# Nanobody mutations against a chemosensory protein

The target was a chemosensory protein from Obtectomera: MTENNKYLGNIGVLPETLATACGRCNPKQKTIVRKLLLGIRSKSEPRFLELLDKYNPDRSNRDALYAFLVTGA

The starting nanobody, numbered sequentially like the target, was: EVQLVESGGGVVQPGGSLRLSCAASGSISDSNIMAWYRQAPGKQRELVALITSSGRIISADSVKGRFTISRVNAKDTVYLQMNSLRPEDTALYYCYMLQRGRRSINDYWGQGTLVTVSS

Predicted structure:
Amino acid sequence: MTENNKYLGNIGVLPETLATACGRCNPKQKTIVRKLLLGIRSKSEPRFLELLDKYNPDRSNRDALYAFLVTGA
Amino acid sequence: EVQLVESGGGVVQPGGSLRLSCAASGSISDSNIMAWYRQAPGKQRELVALITSSGRIISADSVKGRFTISRVNAKDTVYLQMNSLRPEDTALYYCYMLQRGRRSINDYWGQGTLVTVSS
Repeated sequence: MTENNKYLGNIGVLPETLATACGRCNPKQKTIVRKLLLGIRSKSEPRFLELLDKYNPDRSNRDALYAFLVTGA
Repeated sequence: EVQLVESGGGVVQPGGSLRLSCAASGSISDSNIMAWYRQAPGKQRELVALITSSGRIISADSVKGRFTISRVNAKDTVYLQMNSLRPEDTALYYCYMLQRGRRSINDYWGQGTLVTVSS
């Protein structure tokens, strides 16, 4: 694993991206993370919601995550 | 369960203005996201503007400075003020709501209101 790809190939970065709504992501990372999150939701929406509740429990942050999922920004 | 009804579309000349309204059958204060999308003939539906429950706004680059989304929770209504309209703004405009349900993320769409910009 290269350190340059820790966002892409490592599920370990997922908690941070959920908690911050990809708030520290650059544009390339936003595209990749958004695609990953939409894929998780598509595979199992109940599991996606469990991850949100665990890592992004605050409604204000969760609304930012929903906006990120909808727009990519 | 929630119904969204758009109004305010019409025919307008380039440079003109329109104000779209989206009336919800339920409380929009419980929504996470309210948005306007548009779809021109033969094109994919695209985001125009989005407003979160906290009031954060995101707009497409193509409409920044010209279109303003707003919400009035007491009226369960979302608005899109469209100024300096151009022919390329011609589209069917849809209201959209995203709301976290108990076990799902619920998406609600209106039927759309047509905006035609032509001389």

Every structure and change in affinity here was predicted by computer, not measured at the bench.

## N32A + L50F + R100V

Our first mutant had much lower predicted affinity. In the parent sequence, N32 in CDR1 hydrogen-bonded to target D63, L50 in CDR2 lay against target A67 and V70, and R100 in CDR3 formed a salt bridge with target D53. Alanine and valine cannot make those polar bonds, but with no reliable pose, we could not single out a cause.

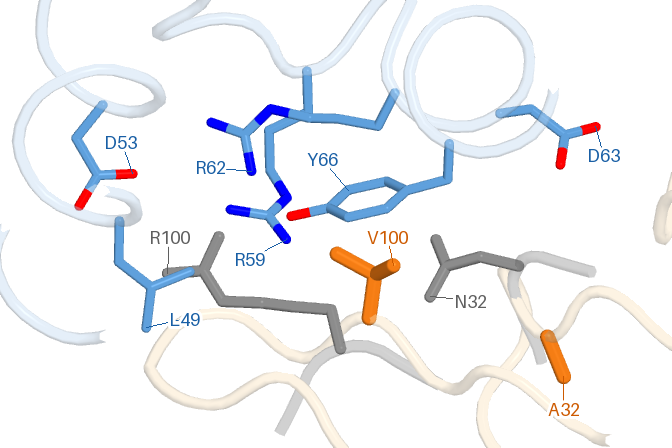
R100V and N32A near target L49, D53, R62, D63 and Y66, with old side chains gray, new ones orange and target residues blue. The close-ups each come from a single predicted structure, whose polar contacts are dashed; the text follows the consensus of the predictions, so the two can differ.

## L50F + L98F + R100T

Predicted affinity again fell sharply, and the binder could not be placed with confidence. L98 in CDR3 had rested on target Y66. Enlarging it together with L50 may have crowded the helix there, while threonine gave up the charge that had paired with target D53.

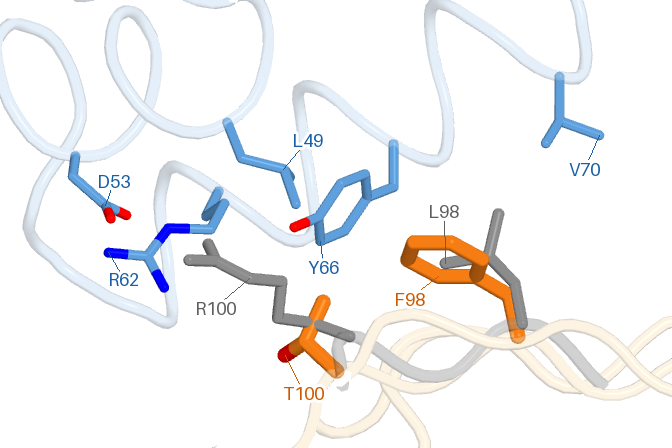
R100T and L98F, overlaid on the parent's pose, near target L49, D53, Y66 and V70.

## N32M + I33Q + S104H

This mutant was also far lower in predicted affinity, with no dependable pose. In CDR1, methionine removed the amide that had bonded to target D63, and glutamine put a polar group where I33 had met target Y66 and A67. Either might have mattered; S104 in CDR3 had only grazed the target.

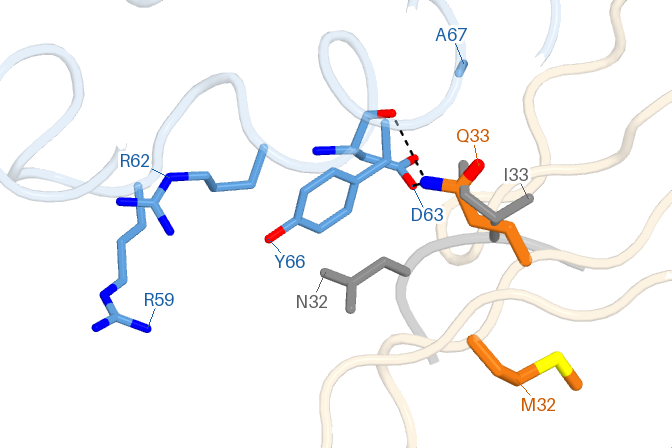
I33Q and N32M beside target D63, Y66 and A67.

## S53N + Y96H + S104D

Here too, predicted affinity dropped a long way and the pose was uncertain. The binder's S53 in CDR2 had hydrogen-bonded to target D63, and Y96 in CDR3 had brushed target V70. Asparagine may have misplaced that bond, and aspartate at 104 may have been repelled by target E45.

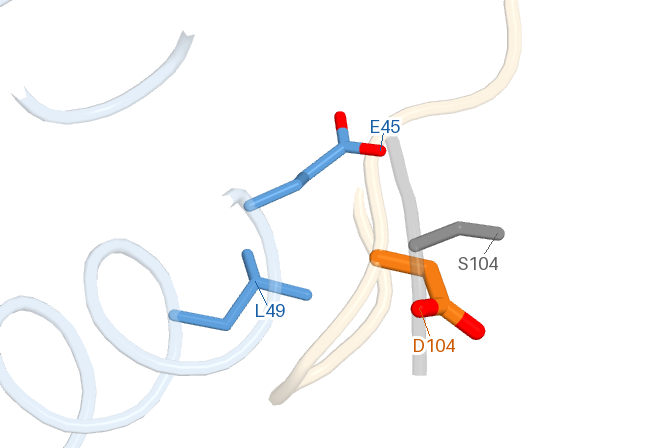
S104D, overlaid on the parent's pose, near target E45 and L49.

## S31E + I33V + I105L

Predicted affinity was higher, and this mutant became the parent sequence. Look at position 31 in CDR1. Serine had offered a backbone hydrogen bond to target R59. Glutamate lay against target R59 and Y66, hydrogen-bonded to Y66 and formed a salt bridge with target R62. Next door, the binder's D30 now paired with target R59, so an acidic loop faced a basic patch.

The smaller V33 touched the target only lightly. L105 in CDR3 kept the backbone bond to target E45 and added one to target R41, while packing less widely than isoleucine. The binder's N32 lost its bond to target D63, but T52 and S54 in CDR2 engaged that aspartate. Charge pairing plausibly helped, though the three mutations were not tested separately.

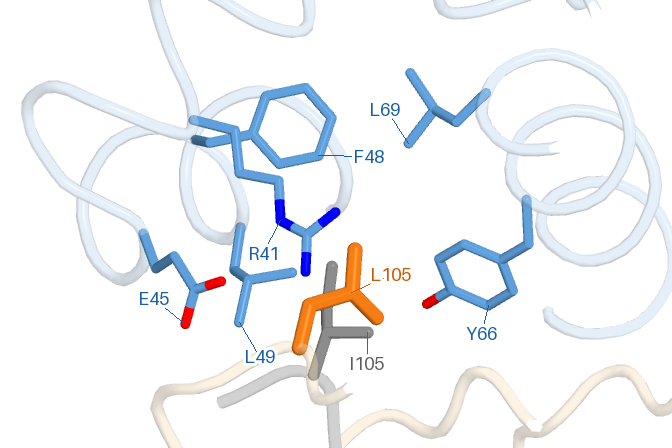
I105L among target R41, E45, F48, L49 and Y66.

## E31Y + R56Y + Y96W

The mutant came out much lower in predicted affinity and had no trustworthy pose. Tyrosine at 31 could not form the salt bridge to target R62. Large rings also replaced R56, which had touched target A64 from CDR2, and Y96, now against target V70. Lost charge and added bulk were both possible causes.

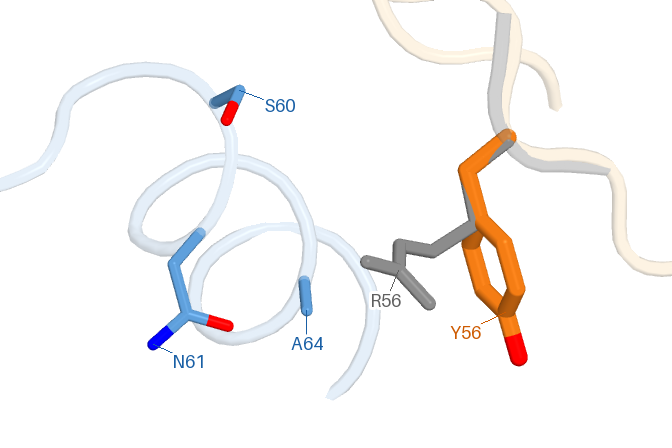
R56Y, overlaid on the parent's pose, near target S60, N61 and A64.

## R56S + G101Y + S104R

These mutations gave higher predicted affinity and were carried forward as the new parent sequence. Their own contacts did not explain the gain. S56 let go of target A64, position 101 in CDR3 still made no lasting contact, and R104 only skimmed target E45 and L49. The effect may have been indirect: the binder's V33 settled onto target Y66 and L50 reached target T71, although R100 left Y66.

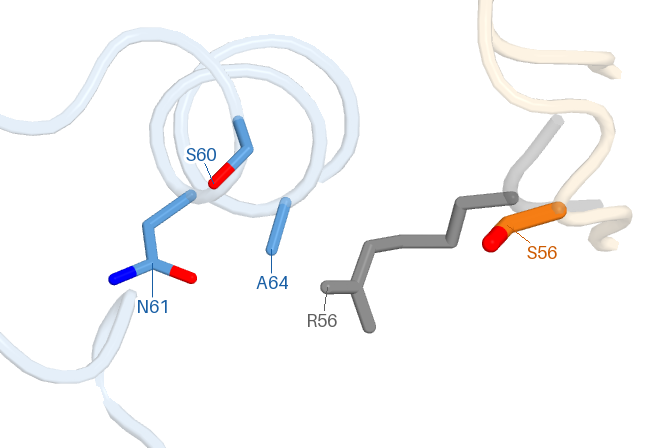
R56S near target S60, N61 and A64.

## T52H + Y96F + L98I

Predicted affinity was far lower. H52 still touched target D63 and added A64, and F96 kept its contact with target V70. But I98, which branches closer to the backbone than leucine, only brushed target Y66 and V70. The binder's S54 also lost a hydrogen bond to target D63, and L50 left target T71. Looser packing and a disturbed CDR2 may both have contributed.

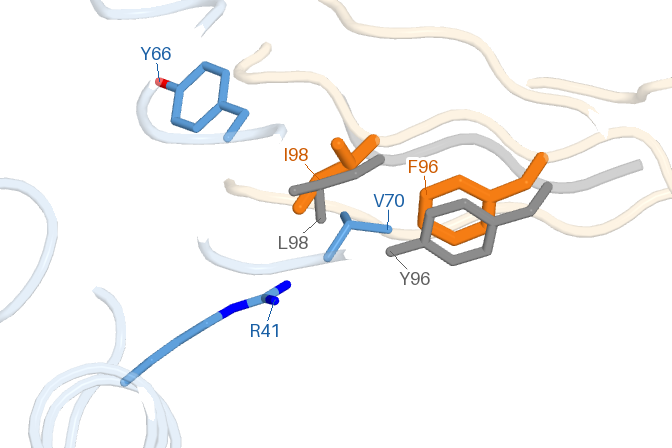
L98I and Y96F near target R41, Y66 and V70.

## L98V + R103Y + R104H

We saw lower predicted affinity for this mutant. Like isoleucine, valine at 98 scarcely reached target Y66 and V70, suggesting that leucine's shape suited this hydrophobic surface. The binder's E31 also stopped packing on target Y66. The two CDR3 arginines had made only glancing contact, but removing their charge near target E45 could have counted too.

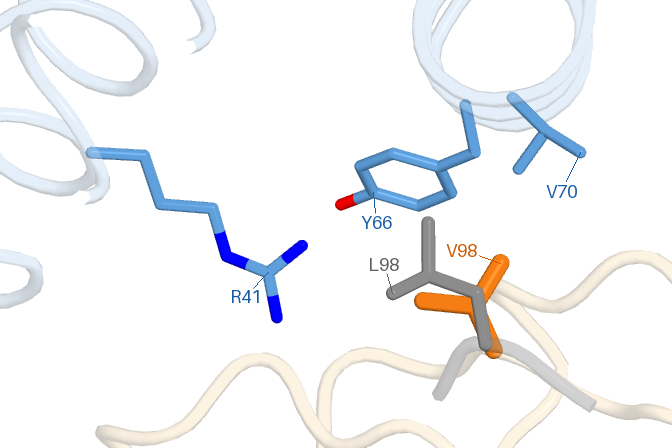
L98V near target R41, Y66 and V70.

## E31L + I58L + R100S

Predicted affinity went down. L31 still leaned on target R59, but lost the salt bridges to target R59 and R62 and the hydrogen bond to target Y66. S100 bonded to that tyrosine instead, giving up arginine's pairing with target D53. L58 in CDR2 gained packing on target T71. Apparently the new contacts, and relief from R100's like charge near target R62, did not repay the lost ion pairs.

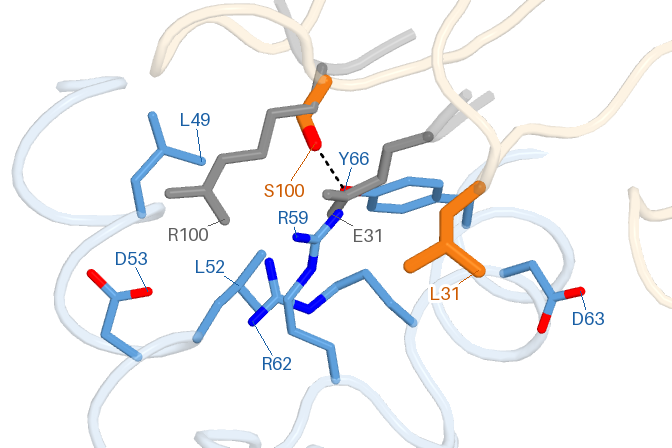
E31L and R100S near target L49, D53, R59, R62 and Y66.

## D30N + L50D + D107P

This mutant had lower predicted affinity and sat in a different pose. N30 lost the salt bridge to target R59, and P107 in CDR3 merely rested on target R41, where aspartate had paired with its charge. D50 abandoned target A67, V70 and T71 for a salt bridge with target R34. A carboxylate probably suited that largely nonpolar patch poorly.

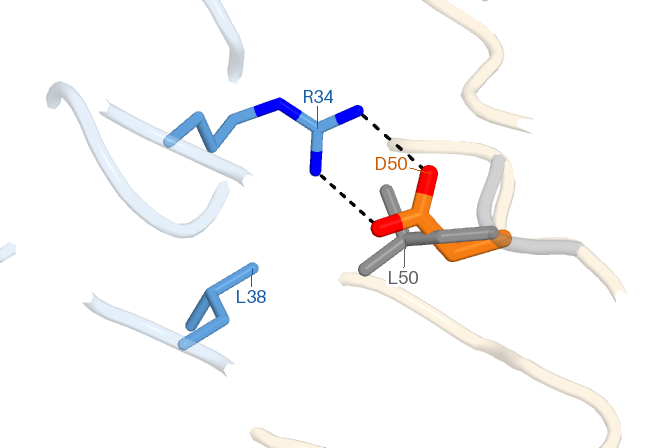
L50D near target R34 and L38, with the old binder overlaid on the new pose.

## I28V + E31I + R104S

The drop in predicted affinity was large. Position 28 in CDR1 made no lasting contact before or after, and position 104 stayed peripheral. The clear change was at 31, where isoleucine lost glutamate's hold on target R59, R62 and Y66. The binder's N32 and R100 moved onto that tyrosine, evidently without compensating, and L105 left target F48.

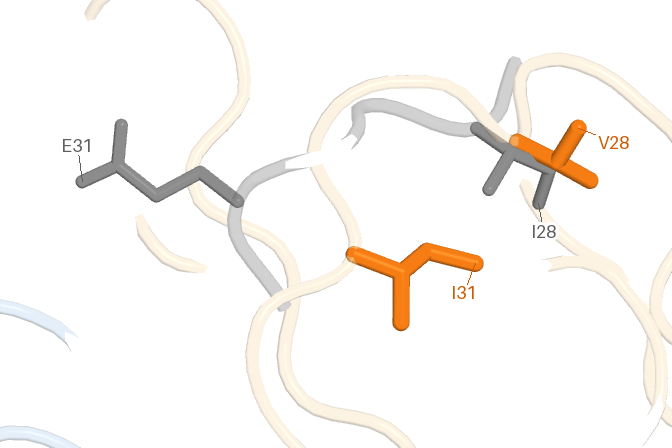
E31I and I28V, with the old binder overlaid on the new pose and no target residue close enough to draw.

## D30S + E31I + Y101G

Again, predicted affinity was much lower. Without their acids, positions 30 and 31 both disengaged from the target, probably because nothing there now complemented target R59 and R62. G101 just brushed target L49. Packing thinned elsewhere too, as the binder's L50, L98 and L105 lost target T71, V70 and F48, respectively.

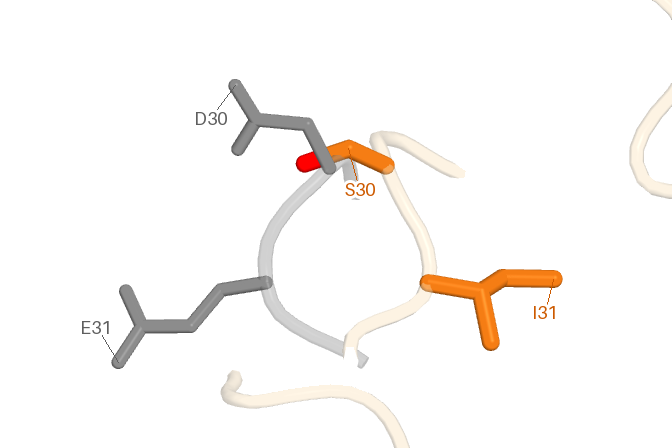
E31I and D30S, with the old binder overlaid on the new pose and no target residue within drawing range.

## V33Y + S53R + L105K

Predicted affinity fell steeply, and no convincing pose emerged. Small binder residues had met the helix, V33 at target Y66 and S53 at target D63, and their replacements may have been too bulky. Lysine at 105 also brought a positive charge to where leucine had lain against target R41, F48 and Y66.

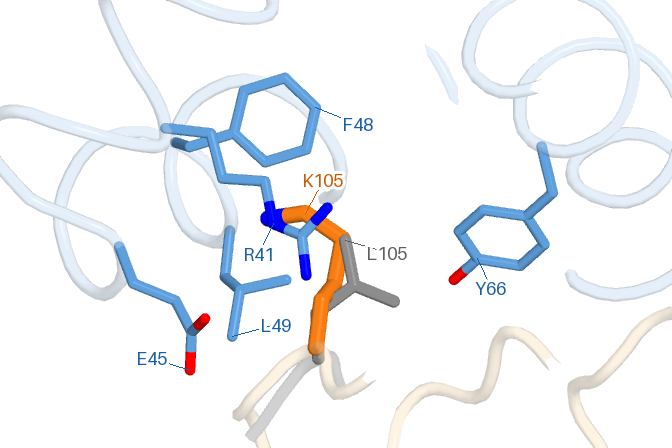
L105K, overlaid on the parent's pose, near target R41, E45, F48 and Y66.

## L50F + R103K + L105Q

Much lower predicted affinity followed, again without a reliable pose. R103K kept the charge at a marginal position, so the leucines were likelier causes. Phenylalanine may have been too large against target A67, V70 and T71, and glutamine too polar beside target F48 and Y66.

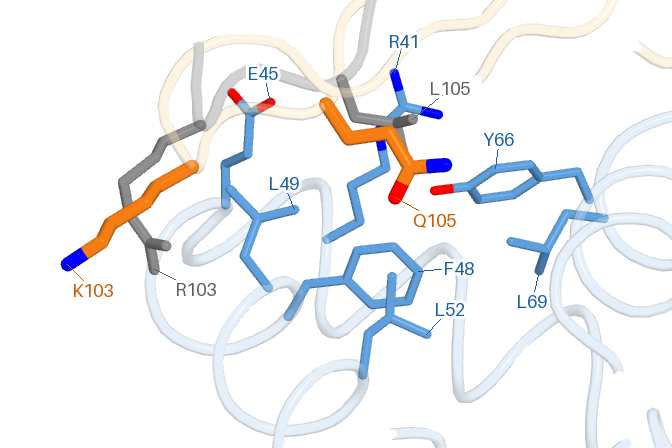
L105Q and R103K near target R41, E45, F48, L49 and Y66.

## D30S + L50T + L98D

This mutant fell far below the parent sequence in predicted affinity, and its placement was uncertain. Serine removed the charge facing target R59. Threonine and aspartate replaced the leucines around target V70, and burying the aspartate's charge there would probably have been costly.

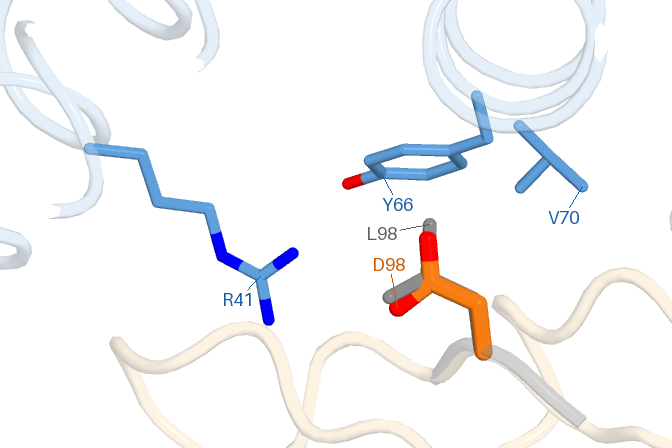
L98D, overlaid on the parent's pose, near target R41, Y66 and V70.

## L50V + Y96V + N106D

Predicted affinity was far lower, with no pose we could trust. The binder's L50 and Y96 had both packed against target V70, and shortening them may have left a gap, even though valine is hydrophobic. N106 in CDR3 had only grazed target R41; any attraction from aspartate there was not enough.

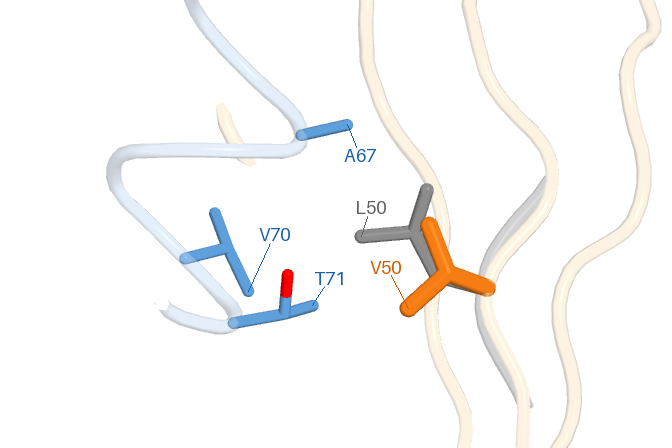
L50V, overlaid on the parent's pose, near target A67, V70 and T71.

## D30S + E31I + R104S

The result was lower predicted affinity. S30 and I31 again lost contact, taking away the salt bridges to target R59 and R62, while S104 stayed at the margin. Notice that the fall was smaller than with I28V + E31I + R104S, although both CDR1 acids were gone. The contacts did not explain that difference.

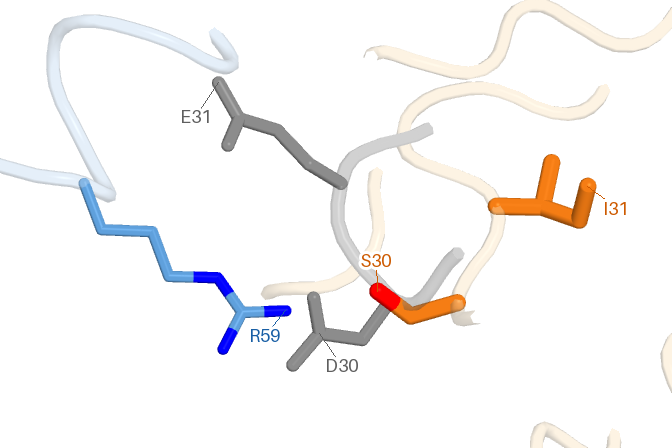
E31I and D30S near target R59, with the old binder overlaid on the new pose.

## S54P + L98Y + N106H

Predicted affinity was lower here as well. Proline has neither a backbone NH nor a hydroxyl, and P54 only rested on target D63, where serine had hydrogen-bonded. The binder's S53 lost its bond too. Y98 kept the packing on target Y66 and V70 and hydrogen-bonded to target R41, but the binder's D107 lost its salt bridge to that arginine, which H106 only skimmed. These polar losses probably outweighed the new bond.

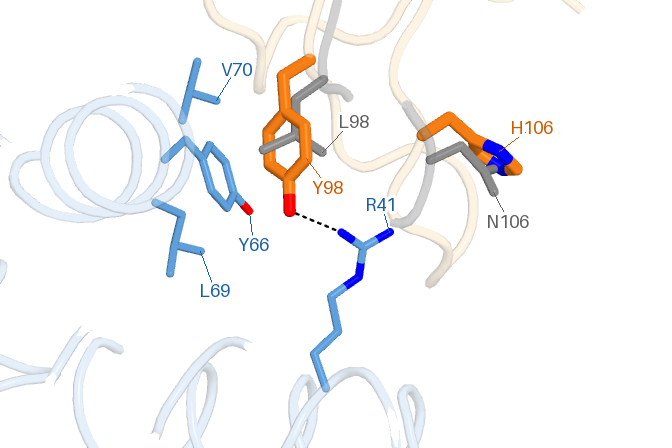
L98Y and N106H near target R41, Y66 and V70.

## What this target wants from a binder

The best design combined S31E + I33V + I105L with R56S + G101Y + S104R. Its predicted affinity was much higher than at the start, with moderate confidence in the modelled interface.

Its sequence was: EVQLVESGGGVVQPGGSLRLSCAASGSISDENVMAWYRQAPGKQRELVALITSSGSIISADSVKGRFTISRVNAKDTVYLQMNSLRPEDTALYYCYMLQRYRRRLNDYWGQGTLVTVSS

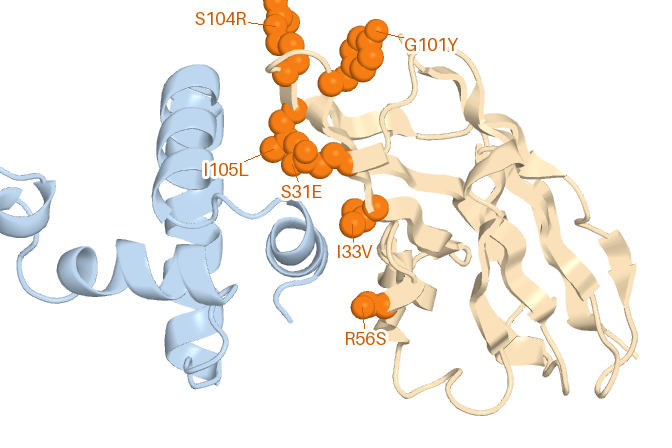
The final complex, with the target pale blue, the binder pale orange and side chains that differ from the start as orange spheres.

So what did the predictions favor? Since mutations always came in groups, these preferences are inferences. First, they favored matched charges: the binder's D30 and E31 facing target R59 and R62, R100 facing target D53, and D107 facing target R41. Second, they favored small polar residues in CDR2, with T52, S53 and S54 gathered around target D63.

Third, they favored closely fitted hydrophobic side chains along the helix carrying target Y66, A67, V70 and T71. The binder supplied V33, L50, Y96 and L98, supported by framework Y37 and L47, while L105 lay against target R41, F48 and Y66.

The predictions argued against removing the CDR1 acids, putting bulk or proline beside target D63, resizing the leucines at 50 and 98, and placing polar or charged side chains at 50, 98 or 105.